A protein surface built from β-strands and their adjoining loops poses a mixed chemical problem. Aromatic and aliphatic side chains offer greasy patches, while hydroxyls, charges and exposed backbone lie among them and must give up water when a partner arrives. The surface here belongs to the inhibitor I9 domain of the subtilisin-like protease SBT5.6 from Arabidopsis thaliana, and the partner is a helical minibinder of 67 residues. All structures and binding outcomes described here are computed, not measured.

Target sequence: VYIVYFGEHKGDKAFHEIEEHHHSYLQSVKESEEDARASLLYSYKHSINGFAAELTPDQASKLEKLAEVVSVFKSHPRK

Starting binder: SMEEIRRLGAEIADLKKRAGADLRLLARLKRDPGSMTAEERQQTMDRVKALFSRLLDVQEAHRRAQQ

Structure prediction before any mutation:
Amino acid sequence: VYIVYFGEHKGDKAFHEIEEHHHSYLQSVKESEEDARASLLYSYKHSINGFAAELTPDQASKLEKLAEVVSVFKSHPRK
Amino acid sequence: SMEEIRRLGAEIADLKKRAGADLRLLARLKRDPGSMTAEERQQTMDRVKALFSRLLDVQEAHRRAQQ
């Protein structure tokens, strides 16, 4: 699982607009909208603007190069 | 149980708050490289990774408890 962080909220964007942006970034590196949607685990909208998704290292690297992406890092749930 | 759902939800909120604070520090370093030492940066990154590892666990448990 990778965490993609976009930085702080830049204003009072509606949460659905933030979620739509998360999906559009995922779609930019996935093969289809269905694959993008299936790979999204959590969308963080309030104090964190970011998402957790299943990505390949290549997909994570592509996202990391985007100007609006502040940080991309791997994280795994612990049991 | 309803108490477990409330407890997990509270832990999620706390983890998000703590992770958000550390992520803002790291974003600040990107804009101002001198704002942190290399050791402070590494410690903050390690903390963020641990917080998200826990957050993912608790979010999954919370989701399951609601089913």

In the starting model, the binder's first helix lays Lys16 against the target's Tyr44 and Leu23 against its Tyr5 and Ile48. The second helix sets Phe52 among the target's Ile3, Tyr44, Ile48 and Phe73. Mutations always refer to the binder, and each variant is made from and compared with the baseline, the best design up to that point.

It seems that Ser53→His + Gln59→Glu, placed in the starting design, is strongly unfavorable to predicted binding. In the second helix, Ser53 hydrogen-bonds with the target's Ser75 and the backbone of His76, while Gln59 lies against Tyr42 and Tyr44 and bonds to the latter. The variant has no reliable docked structure. A bulky ring at one position or a new charge at the other could be responsible, and the baseline stands.

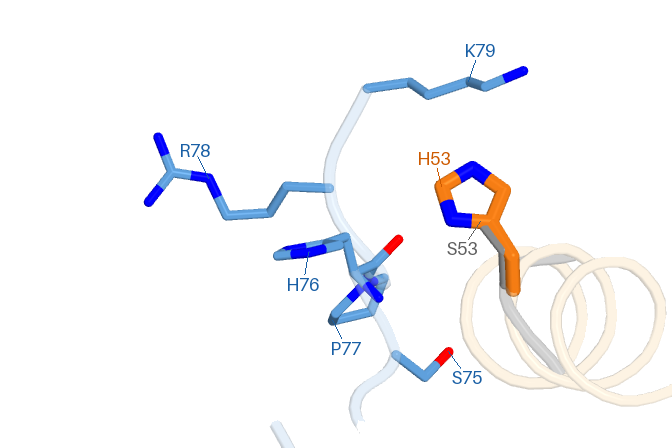
Ser53→His near target Ser75, His76 and Pro77, with the old side chain gray, the new one orange and the target's residues blue. In every panel, a dashed line is a polar contact in that particular model; the discussion ignores those that don't recur across predictions.

Once Phe52→Thr + Asp57→Trp is in the sequence, affinity is expected to be far lower. Threonine is much smaller than the ring that fills the target's hydrophobic patch, and tryptophan replaces an aspartate that touches Pro77 and bonds to the backbone of Arg78. Either change could explain why the model finds no dependable arrangement. Neither is kept.

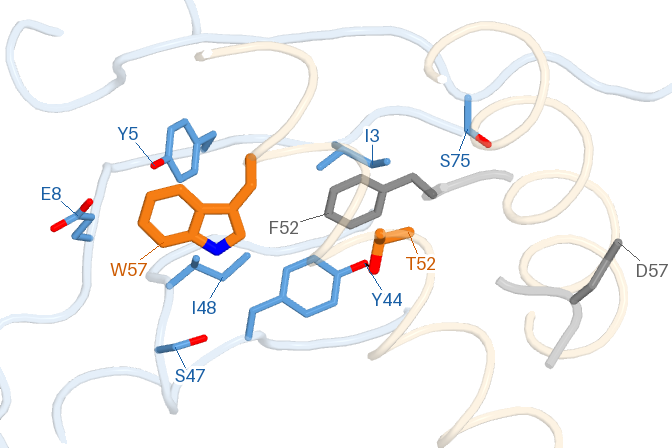
Phe52→Thr + Asp57→Trp, with target Ile3, Tyr44, Ile48 and Ser75.

The binder is next changed by Lys16→Asp, and what follows for predicted binding is enhancement. Lysine simply rests on the target's Tyr44, whereas aspartate hydrogen-bonds to the backbone of His46, Ser47 and Ile48 and nestles against His46 and Ile48. A short carboxylate is a good acceptor for the amide groups of a loop, which probably explains the gain. Binder Ala13 also comes to touch His46, although Lys49 leaves Phe73. Asp16 enters the baseline.

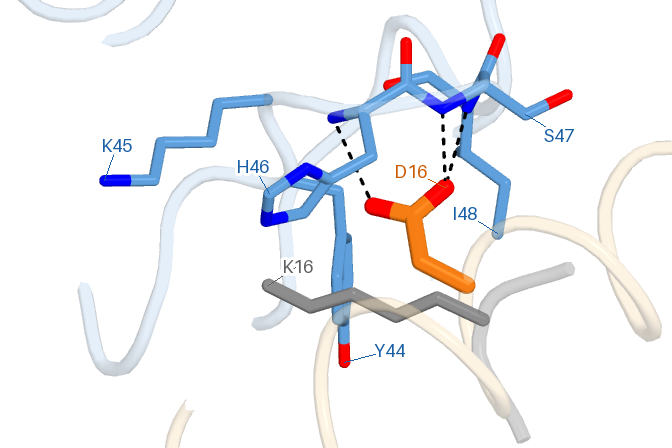
Lys16→Asp beside target Tyr44, His46, Ser47 and Ile48.

By the model's reckoning, the Phe52→Ile + Leu56→Arg variant is a much weaker binder than the baseline. Both positions hold hydrophobic contacts in the second helix, with Leu56 touching the target's Val1, Tyr42 and the stretch from Ser75 to Pro77. No credible complex emerges. Burying an arginine there would plausibly be costly, but the simultaneous loss of the ring prevents a firm assignment. The pair is discarded.

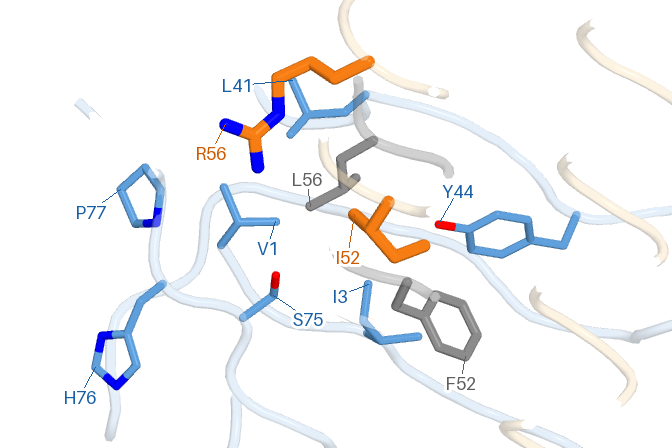
Phe52→Ile + Leu56→Arg among target Val1, Ile3, Tyr44 and Pro77.

For Leu23→Ile + Lys49→Asp, predicted affinity is improved. Residue 23 keeps the target's Tyr5 and Ile48 and exchanges Phe73 for Ile3 and Tyr44. Where Lys49 only grazes Ser75, aspartate hydrogen-bonds to it and to the backbone of His76. The binder also shifts on the target, so that its Asp16 gives up Ser47 and Ile48 and engages Tyr42 and Tyr44. The benefit may come from either mutation or from the new seating, and both are carried forward.

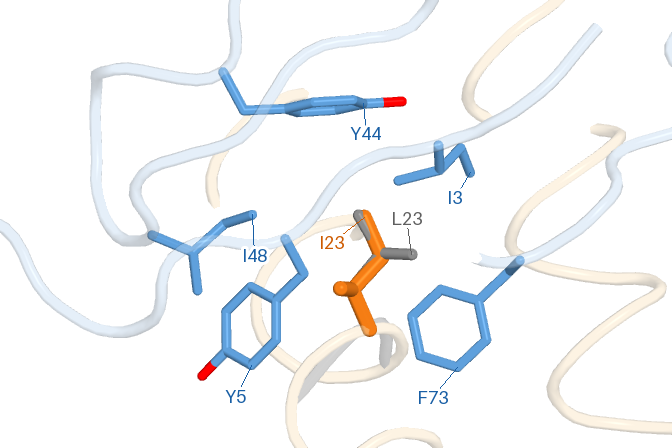
Leu23→Ile among target Ile3, Tyr5, Tyr44, Ile48 and Phe73, with the old binder laid onto the new pose.

Evaluated together, Lys17→Ile + Lys30→Glu help binding in the model. In the first helix, isoleucine takes over the lysine's contact with the target's His46, offering the ring a nonpolar neighbor. Glu30 forfeits a salt bridge that Lys30 makes with Glu64, but hydrogen-bonds to Ser71 and lies against Phe73. That salt bridge is evidently dispensable, though the credit cannot be divided between the mutations. Both join the baseline.

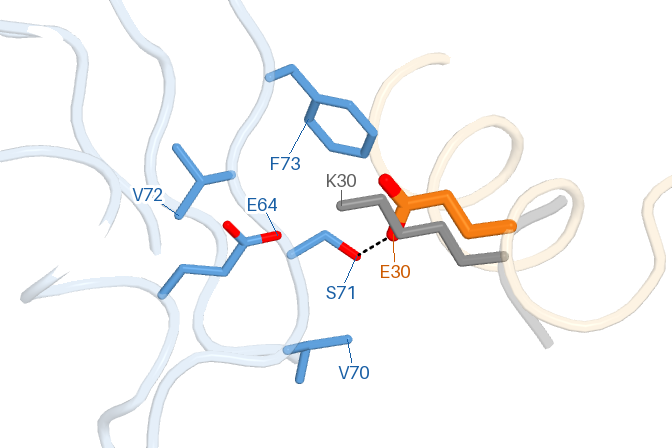
Lys30→Glu near target Glu64, Ser71 and Phe73.

Asp16→Ser + Gln59→Ala appears strongly unfavorable to computed binding. Serine preserves the hydrogen bond to the target's Tyr42 but not those that aspartate now makes to the backbone of Lys45 and His46, and binder Ile17 loses its hold on His46. Alanine cannot reproduce the bond from Gln59 to the backbone of Leu41. Both helices thus lose backbone attachments, a likely cause of the decline, and the baseline is retained.

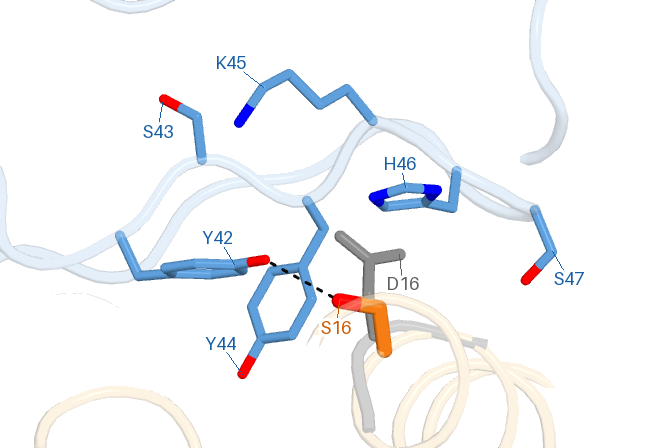
Asp16→Ser beside target Tyr42, Tyr44, Lys45 and His46.

With Ala13→Val in the sequence, affinity is expected to be essentially unchanged. Either side chain touches the target's His46 from the first helix, so the extra methyl groups seem to add little. Elsewhere, binder Met45 gains a contact with Ser75 and Gln59 loses its bond to Leu41. Alanine stays.

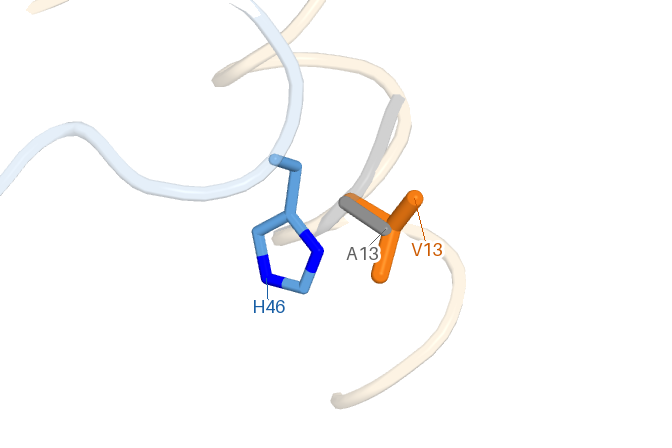
Ala13→Val next to target His46.

The change Ala27→Val brings a predicted impairment of binding. Alanine in the first helix sits against the target's Tyr5. Valine reaches Phe73 as well, but the nearby binder Ile23 loses contact with Ile3. The branched side chain may wedge the helix away from the strands, so that a local gain costs a better fit. It is not adopted.

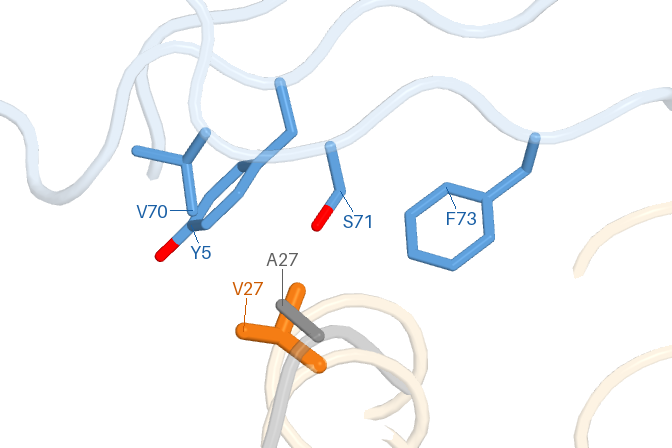
Ala27→Val near target Tyr5 and Phe73.

The model reckons the Glu30→Asn + Asp49→Ser variant a weaker binder than the baseline. Asn30 only brushes the target's Ser71 and Phe73, and the hydrogen bond to Ser71 is gone. Ser49 still bonds to Ser75 but no longer holds His76. The shorter, neutral replacements apparently lack the reach or accepting strength of the carboxylates, although their separate costs are unknown. Both acids remain.

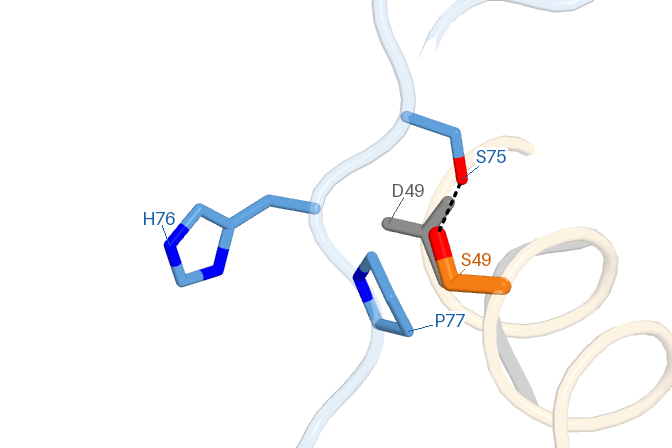
Asp49→Ser beside target Ser75, His76 and Pro77.

Predicted affinity for Gly20→Gln is severely compromised. Glycine, in the first helix, scarcely meets the target's Ile48, while glutamine presses against Ser47 and Ile48 and hydrogen-bonds to both. Yet binder Asp16 loses its packing on Tyr42 and Tyr44 and its bond to the Lys45 backbone, and binder Glu30 comes close to the like charge of Glu64. The inference is that glycine allows a close approach, which a long side chain spoils despite its own new bonds. Glycine is kept.

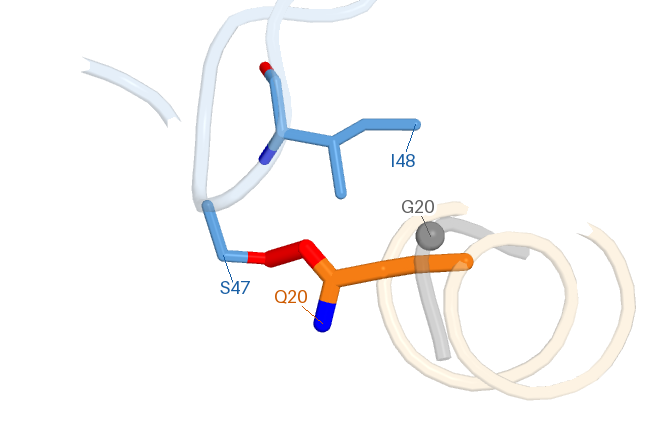
Gly20→Gln against target Ser47 and Ile48.

On evaluation, Arg31→Phe + Gln59→Trp hurts modelled binding. Arg31, in the first helix, hydrogen-bonds to the backbone of the target's Val70, whereas phenylalanine finds no lasting partner. Trp59 still lies on Tyr42 but lacks the bond to the Leu41 backbone, and binder Glu30 slips off Phe73. Aromatic bulk seems a poor exchange for these polar contacts, and the baseline is unchanged.

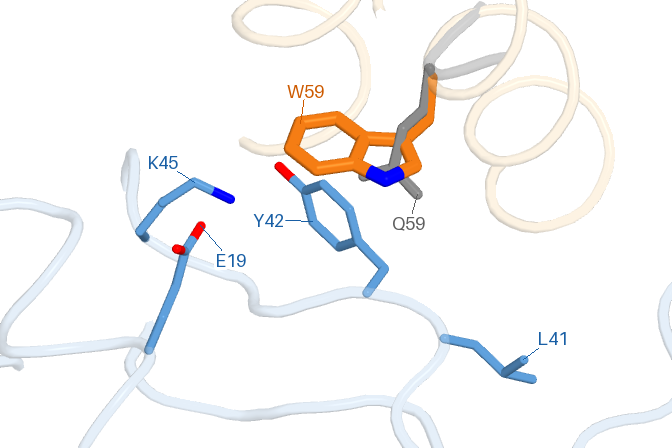
Gln59→Trp near target Leu41 and Tyr42.

It seems that Ile23→Glu + Arg31→Glu is highly unfavorable to predicted binding. The first mutation puts a carboxylate among the target's Ile3, Tyr5, Tyr44 and Ile48, where shedding water would probably go uncompensated. The second removes the donor to the Val70 backbone. The model cannot place this variant with confidence, so the two effects remain entangled, and it is set aside.

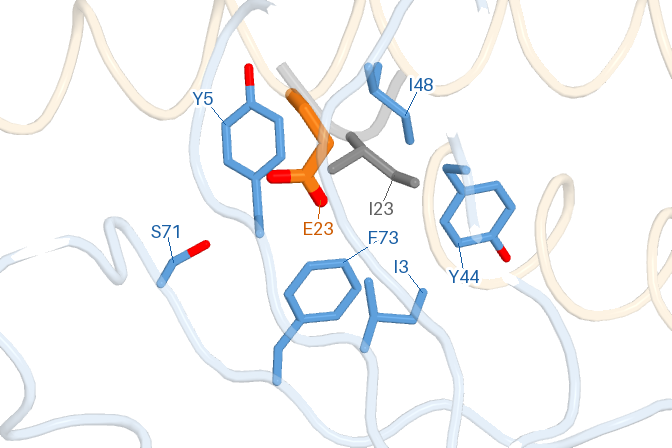
Ile23→Glu among target Ile3, Tyr5, Tyr44 and Ile48.

Once Phe52→Leu is in the sequence, computed affinity is higher. Since the binder's shift, its Phe52 has lain against the target's Val1, Leu41 and Ala52. Leucine keeps the alanine, lets go of the other two and reaches Pro77. Binder Met45 gains Ser75, while Ile23, Glu30 and Leu55 each lose a contact. The contacts do not readily explain the gain, though a smaller, more flexible side chain may fit this seating better. Leu52 joins the baseline.

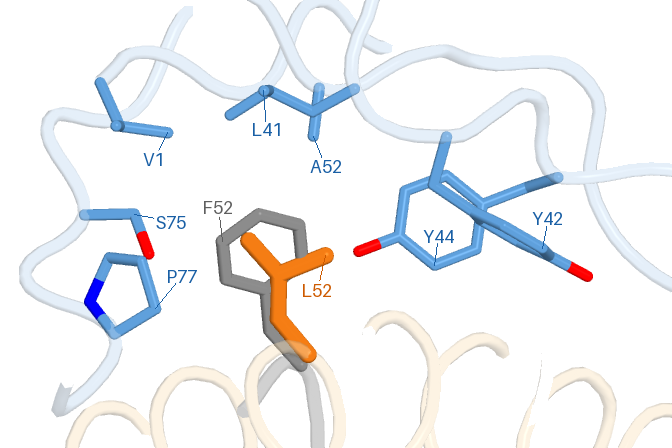
Phe52→Leu among target Val1, Leu41, Ala52 and Pro77.

The binder is then changed by Asp16→Ala, and a large predicted impairment follows. Alanine retains a touch on the target's Tyr42 but cannot hydrogen-bond to it or to the backbone of Lys45 and His46. Its neighbors in the binder loosen too, Ile17 leaving His46 and Ala19 leaving Tyr44. This single mutation isolates the aspartate's importance and suggests that it positions a whole stretch of helix. Asp16 stays.

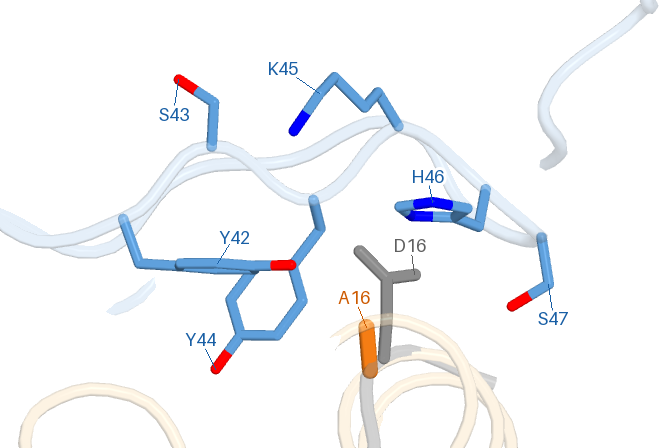
Asp16→Ala beside target Tyr42, Tyr44, Lys45 and His46.

By the model's reckoning, the Met45→Ala variant binds about as well as the baseline. The second helix loses the methionine's contact with the target's Ser75, while binder Ile23 regains Ile3. The methionine contact, which comes and goes among the variants, is probably peripheral. With nothing gained, Met45 is left in place.

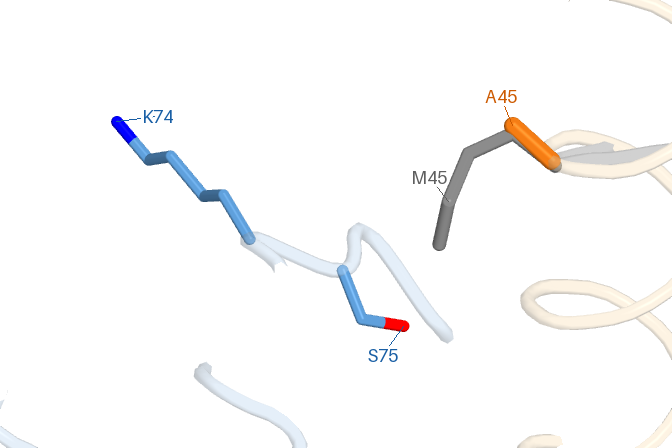
Met45→Ala near target Lys74 and Ser75.

For Ala13→Met, predicted affinity is practically unaltered. The longer side chain meets only the target's His46, as alanine and valine do. The position appears to have room for all three without rewarding size, and the baseline keeps alanine.

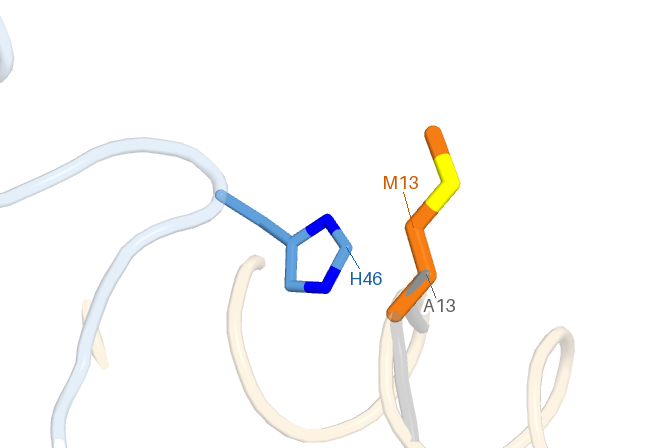
Ala13→Met next to target His46.

Leu56→Ile, when evaluated, neither helps nor hurts modelled binding appreciably. Both isomers rest on the target's Leu41, which suggests that this aliphatic contact is insensitive to where the side chain branches. Leucine is retained.

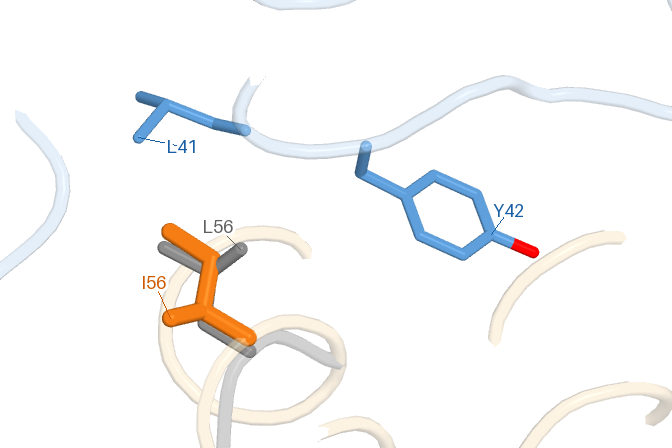
Leu56→Ile beside target Leu41 and Tyr42.

Asp16→Leu + Leu52→Ile appears strongly unfavorable to predicted binding, and no trustworthy complex is obtained. Leucine resembles aspartate in outline but cannot bond to the target's Tyr42 or the loop backbone, a loss consistent with the alanine result. Isoleucine may also disturb the contact with target Ala52 and Pro77, but it is never tested alone. Neither mutation is kept.

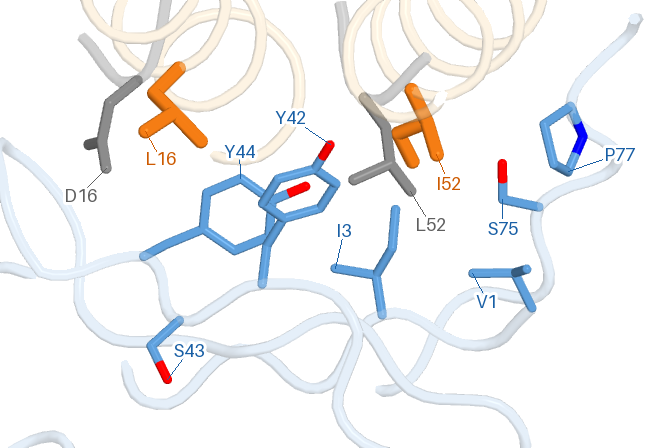
Asp16→Leu + Leu52→Ile, with target Tyr42, Tyr44, Ser75 and Pro77.

The best design overall carries Lys16→Asp + Lys17→Ile + Leu23→Ile + Lys30→Glu + Lys49→Asp + Phe52→Leu. It is predicted to bind far better than the starting design, with a confidently modelled interface.

Final binder: SMEEIRRLGAEIADLDIRAGADIRLLARLERDPGSMTAEERQQTMDRVDALLSRLLDVQEAHRRAQQ

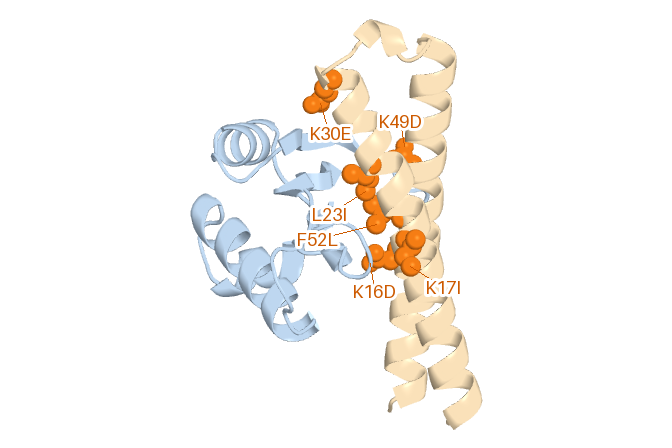
The whole final complex, with the target pale blue, the binder pale orange and the side chains that differ from the start as orange spheres.

Above all, the predictions favor aspartate at binder position 16, where it hydrogen-bonds to the target's Tyr42 and the backbone of Lys45 and His46. Further along that helix they favor a hydrophobic side chain at 23, against Tyr5, Tyr44 and Ile48, flanked by a small Gly20 and Ala27. Carboxylates at binder positions 30 and 49 suit the target's Ser71 and its Ser75 and His76, and Ile17 suits His46, although these are supported only by paired mutations. In the second helix, the preferred arrangement has leucine at 52 against the target's Ala52 and Pro77, leucine or isoleucine at 56 against Leu41, and glutamine at 59 bonded to the Leu41 backbone. Binder positions 13 and 45 tolerate the changes tried.

The predictions disfavor removing the carboxylate at 16 and adding bulk at 20 or 27, even when that bulk makes new contacts. Less certainly, because the evidence comes from pairs, they argue against charge at 23 or 56, threonine or isoleucine at 52, and replacing Arg31 or Gln59. In these models, the target is best served by well-placed hydrogen-bond acceptors around a compact hydrophobic contact that lets the helices lie close.